# Designing a minibinder against ribonuclease H

The target is ribonuclease H from Pseudomonadota.

Target sequence: MQNFLVIYCDGACSGNPGPGGWGAVLIWGDSIKEISGYENTSTNNRMELTAAIEALKQVSRPVKIKIYTDSTYVMRGITDWISTWKRNKWNGGKIKNVDLWQKLDDISQKFIIEWNWVRGHSGDKYNEIADKLARQAIETNYKK

Starting binder sequence: ERRVSEEGFERLAAFARRDRAVDRRLRRQYRELEDLTALAVFQYIGRSVPLSDEERAELREVRASL

The predicted pose of the binder on its target:
Amino acid sequence: MQNFLVIYCDGACSGNPGPGGWGAVLIWGDSIKEISGYENTSTNNRMELTAAIEALKQVSRPVKIKIYTDSTYVMRGITDWISTWKRNKWNGGKIKNVDLWQKLDDISQKFIIEWNWVRGHSGDKYNEIADKLARQAIETNYKK
Amino acid sequence: ERRVSEEGFERLAAFARRDRAVDRRLRRQYRELEDLTALAVFQYIGRSVPLSDEERAELREVRASL
């Protein structure tokens, strides 16, 4: 019997900076939940982080979580950079996107998470759904 | 998908021993979660404990051996 939650998350941005969207798909057995959001001005990396944060906010119980992202930025942060930042006390806040990194770190402490990288735009069903959610959030909300 | 062995878990968890909260959470999770993988434990320690560069290298070697 499956005893873990699967999350696919993705971010998108039209410009750097520019209108941003994020999407996530949460899967528990046969149950699927889709979420998304929009920000008027953001960057791709900020939307990638936001997608993971907002997805984790949906989790109310301590369960095993597998997160899939196509962001090498997120993967490098959680694998390599965050340890150094915690050792140097977040470099006095002089880190790009420190606000989101601290939020991700705080919420992640509640869970044991397995982070998995997937190649974007390679046919992975749920990664493509998360990507579409992010892009549709921009298309629906952006006013030129 | 393979659950980390008790030996593998203890080798990884040794890197978190100095942080009582992290150590306690890892041990509870190992008991409660049937499919806790070496990858998940490795990543959790790496982001939760402020390891030195030498300790990070050692942790990677332990994980690679599992």

All structures and binding effects described here are computational predictions, and none was measured experimentally.

## The binder's second helix

The first mutant changes E to Y at position 32, in helix 2, and is expected to hurt binding. E32 has no steady contact with the target, yet with Y32 the binder cannot be placed with confidence. An aromatic ring in place of a charged group might disturb the binder's own structure, but the contacts offer no explanation. The starting design remains the current lead.

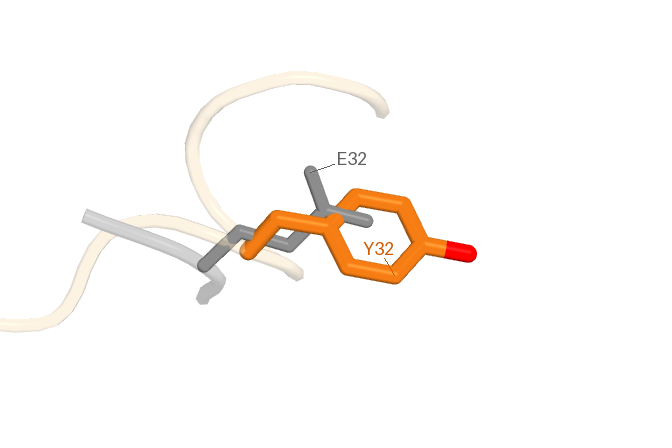
E to Y at position 32, overlaid on the earlier pose with no target residue near enough to draw; close-ups show the old side chain in gray, the new one in orange and target residues in blue. The close-ups each come from a single predicted structure, whose polar contacts are dashed; the discussion ignores those that don't recur across predictions.

The next mutant pairs D to V at position 23 with Q to A at position 29, both in helix 2, and computed binding goes down. D23 makes no lasting contact, while Q29 rests against target I112. Alanine may be too short to maintain that packing, and valine is a poorer helix former than many residues. The mutant has no reliable pose, however, and the two effects cannot be separated. Both substitutions are dropped.

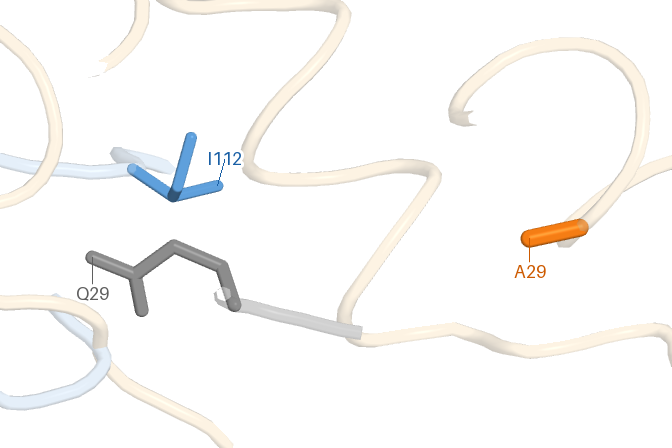
Q to A at position 29, overlaid on the earlier pose beside target I112.

## The helices and the loop near target S83

Changing G to A at position 46, in helix 3, is predicted to be advantageous. G46 only grazes target I82 and S83, and A46 sits just as lightly against I78, T79 and S83. Nearby, binder R47 gains packing on target S108. Binder R56 trades a hydrogen bond to the target T79 backbone for one to S83 and approaches the like-charged R87, while binder L51 loses its backbone bond to S83.

Alanine favors a helix more than glycine does, so its methyl group plausibly steadies helix 3 while taking up little room. This mutant becomes the current lead.

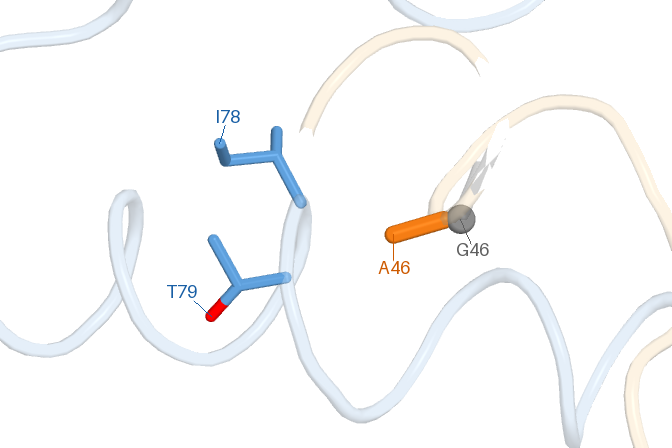
G to A at position 46, with target I78 and T79.

Two substitutions follow together, Q to F at position 29 in helix 2 and R to K at position 56 in helix 4, and computed binding goes up. Where Q29 packs on target I112, F29 spreads across K110, F111 and I112, a largely nonpolar surface that suits an aromatic ring. R56 packs on target D80 and hydrogen-bonds to S83. K56 keeps the S83 bond, forms a salt bridge with D80, and adds hydrogen bonds to the D80 backbone and T84, although it too lies near the positive R87.

Elsewhere, binder A40 gains packing on target I112 and binder R47 on I78, while binder D53 loses its salt bridge to target R87. Either substitution could account for the gain, and both pass into the current lead.

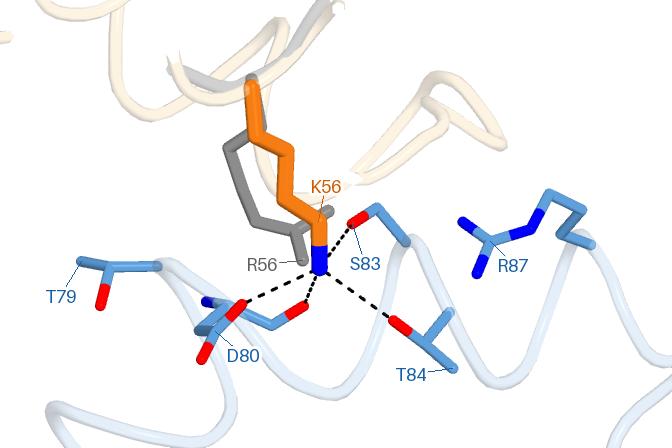
R to K at position 56, with target T79, D80, S83, T84 and R87.

Replacing P with T at position 50, in the loop after helix 3, is predicted to be severely damaging. P50 lies against target K86 and R87, whereas T50 reaches only R87. Binder F42 picks up target T79, but the A40 and R47 packing just gained disappears, as does the salt bridge from binder K56 to target D80. Proline restricts the backbone, and losses so widely spread suggest that it holds the neighboring helices in position. P50 stays.

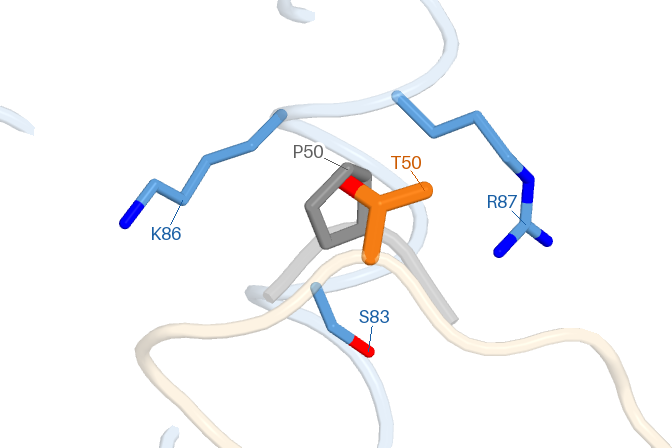
P to T at position 50, with target S83, K86 and R87.

## The loop between helices 2 and 3

The substitution of E to L at position 34 is predicted to be tolerated, with little change in binding. E34 merely brushes target N3, and L34 has no steady partner. Binder K56 also loses its hydrogen bond to target S83, at no evident cost. Position 34 appears peripheral, and the current lead keeps its glutamate.

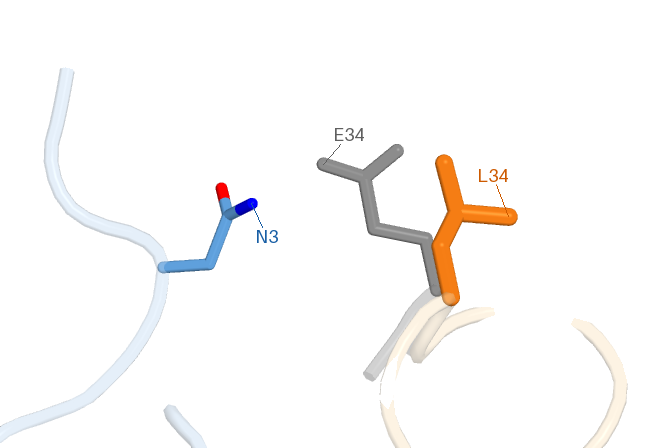
E to L at position 34, with target N3.

Changing L to Y at position 36 is expected to hurt. L36 packs on target I112, and Y36 keeps that contact while extending to K64. Binder Q43 gains packing on target I78, but binder L33 loses its contact with I112. The larger ring may crowd its neighbors around I112, so a wider reach need not mean a better fit. The substitution is discarded.

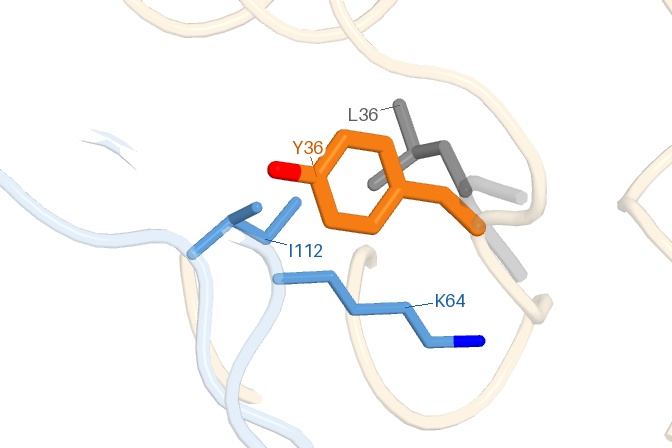
L to Y at position 36, with target K64 and I112.

With L to V at position 33, computed binding goes up. In the current lead L33 packs on target I112, whereas the shorter V33 settles against K64, whose long hydrocarbon stem can accommodate a small nonpolar group. Binder Q43 gains packing on target I78, and binder D53 recovers its salt bridge to R87. Since binder F29, L36 and Y44 also gather at I112, a smaller residue may let the loop sit more comfortably. This mutant is the new current lead.

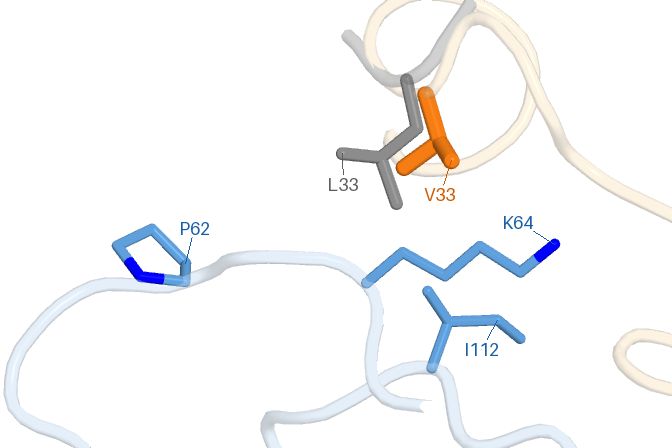
L to V at position 33, with target P62, K64 and I112.

E to L at position 34 is now tested alongside V33, and computed binding is essentially unchanged. This time E34 forms a hydrogen bond to target N3, which the leucine side chain cannot replace. The bond seems to contribute little, perhaps because water competes for polar groups at the rim of an interface. E34 is retained.

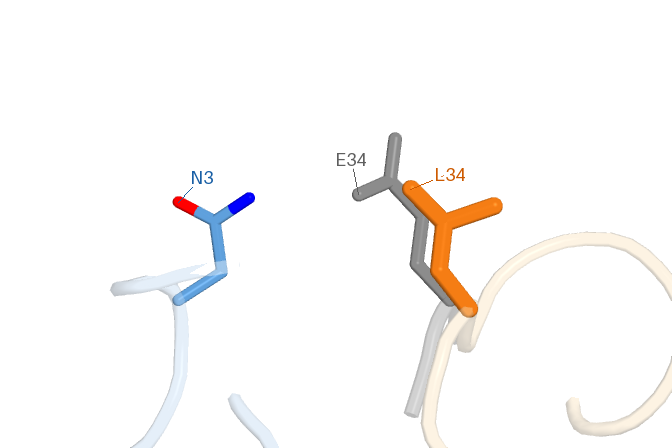
E to L at position 34 in the binder carrying V33, with target N3.

The mutant with T to I at position 37 is expected to hurt binding badly. T37 hydrogen-bonds to E114 on a target strand, and with I37 no dependable pose emerges. Both residues branch at the beta carbon, but isoleucine is larger and lacks the hydroxyl. A likely reading is that the target's carboxylate needs a small polar partner here. The current lead keeps T37.

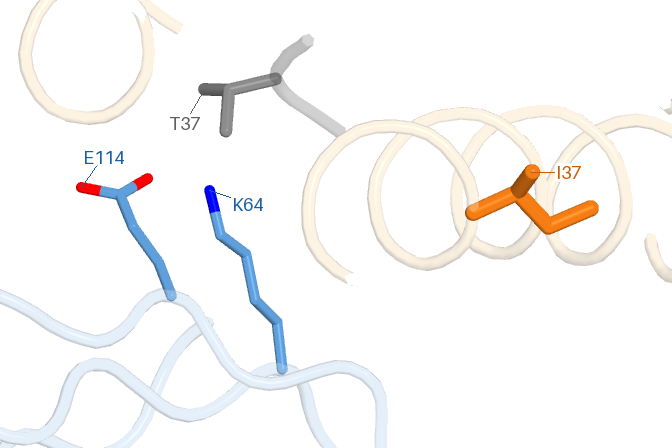
T to I at position 37, overlaid on the earlier pose with target K64 and E114.

## Helix 2 and the N-terminal loop

Exchanging Y for R at position 30, in helix 2, is predicted to be neutral. Neither side chain makes steady contact with the target, which may be why such a large change in chemistry matters so little. The substitution is not carried forward.

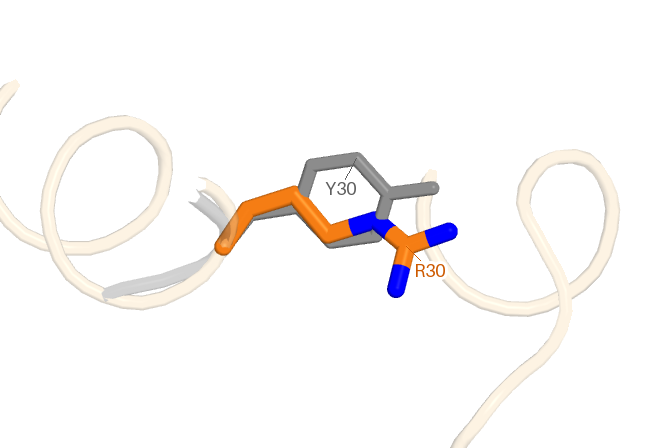
Y to R at position 30, with no target residue near enough to draw.

V to I at position 4, in the N-terminal loop, is expected to help. Neither residue engages the target consistently, so the contacts do not explain the gain. The extra carbon might improve packing within the binder, though that is conjecture. I4 joins the current lead.

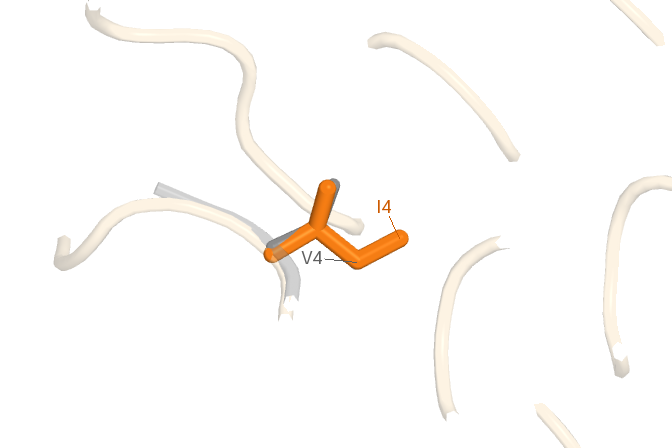
V to I at position 4, with no target residue near enough to draw.

## Helix 3 and its flanking loops

Shortening L to A at position 51, in the loop after helix 3, is predicted to be tolerated without a clear gain. L51 packs on target S83 and hydrogen-bonds through its backbone to R87. A51 instead forms a hydrogen bond between its own backbone and that of S83. Binder S52 comes to rest on target R87, while binder D53 loses its salt bridge there. The position seems to work largely through its main chain, which alanine also supplies. The current lead is unchanged.

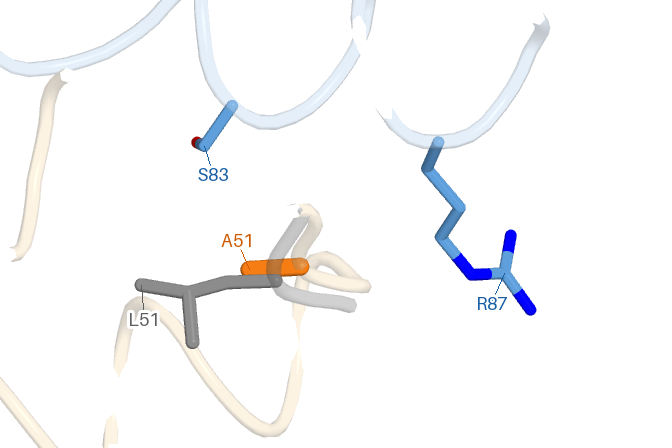
L to A at position 51, with target S83 and R87.

When A changes to R at position 46, computed binding goes down sharply. In the current lead A46 packs on target T79. R46 hydrogen-bonds to the T79 backbone and forms a salt bridge with D80, and binder Y44 gains packing on target Q109. Against this, binder A40 loses target E114, L51 loses its packing on S83, and D53 loses R87.

Arginine is probably too bulky for this spot and shifts helix 3, while target D80 already has positive partners in binder K56 and R60. Of glycine, alanine and arginine, the predictions favor alanine, which stays.

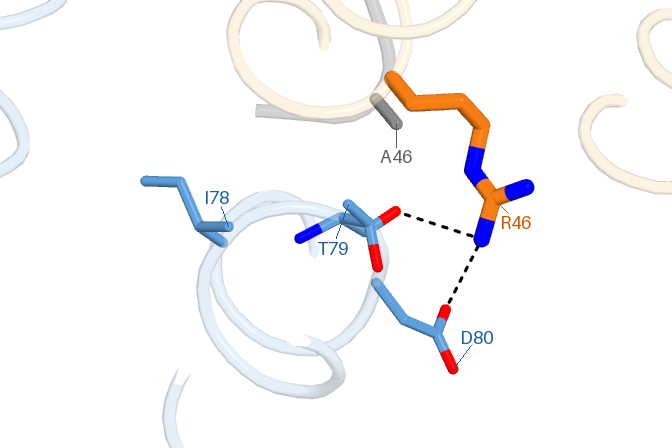
A to R at position 46, with target I78, T79 and D80.

L to I at position 36, in the loop before helix 3, leaves computed binding about level. Both isomers pack on target I112. Binder F29 regains a contact with target K110 that the current lead lacks, and the salt bridge from binder D53 to target R87 drops away. Together with the tyrosine mutant, this suggests that a medium-sized aliphatic group fits here, whichever way it branches. L36 is kept.

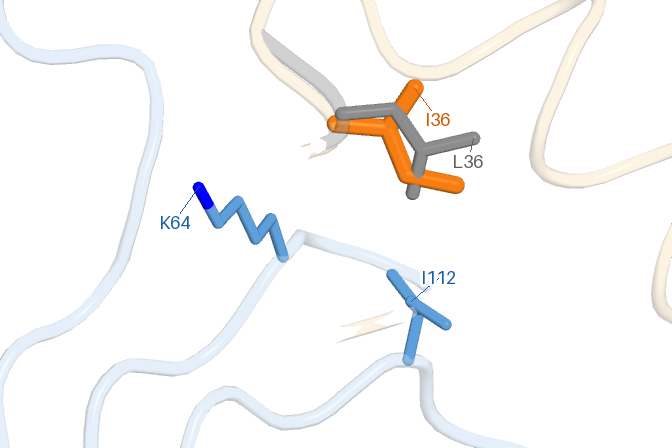
L to I at position 36, with target K64 and I112.

Changing Y to W at position 44, in helix 3, is predicted to be highly damaging. Y44 packs on target I112 and hydrogen-bonds to the backbone of Q109. W44 preserves the packing but loses the hydrogen bond, and binder D53 again loses its salt bridge. Because that bridge also disappears in tolerated mutants, the likelier causes are the missing hydroxyl and the bulkier indole ring. Y44 stays.

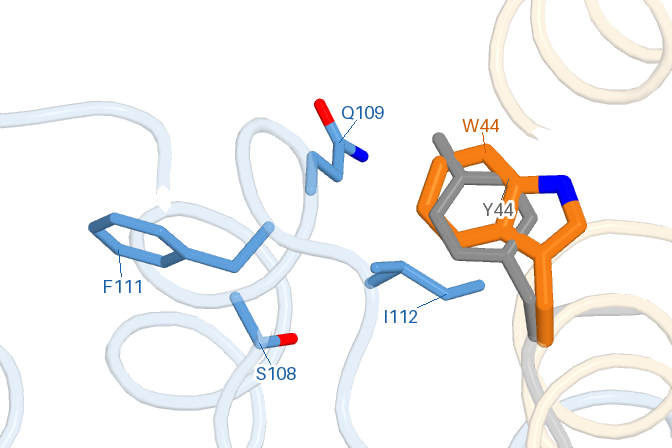
Y to W at position 44, with target S108, Q109, F111 and I112.

## What the target wants from a binder

The best design carries V to I at position 4, Q to F at position 29, L to V at position 33, G to A at position 46 and R to K at position 56. Its modelled interface is confident, and it is predicted to bind far better than the starting design.

Final binder sequence: ERRISEEGFERLAAFARRDRAVDRRLRRFYREVEDLTALAVFQYIARSVPLSDEEKAELREVRASL

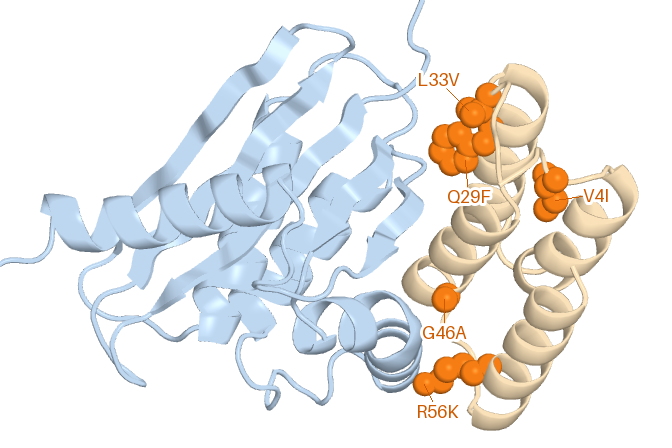
The final complex, with the target in pale blue, the binder in pale orange and the side chains that differ from the start as orange spheres.

Around target I112, the predictions favor well-fitted nonpolar packing from binder F29, L36, A40 and Y44, with a small V33 against neighboring K64. Position 36 accepts leucine or isoleucine, while the evidence for F29 is inseparable from that for K56. They also favor hydroxyl groups at binder T37, which bonds to target E114, and Y44, which bonds to the Q109 backbone. Binder Q43 and R47 add bonds to the target backbone at W115, S108 and F111, although neither position was varied.

Along the target helices from I78 to R87, the predictions favor a small alanine at binder position 46 and proline at position 50, with positive K56 and R60 facing target D80. Binder positions 30, 34 and 51 accept the substitutions tried, and isoleucine is preferred at position 4 for reasons the interface does not reveal.

The substitutions to avoid most are isoleucine at position 37, tryptophan at 44, arginine at 46 and threonine at 50. Tyrosine at 32 or 36 and the pairing of V23 with A29 are also disfavored. In these models, an added contact or salt bridge is no gain when it unsettles the fit around it.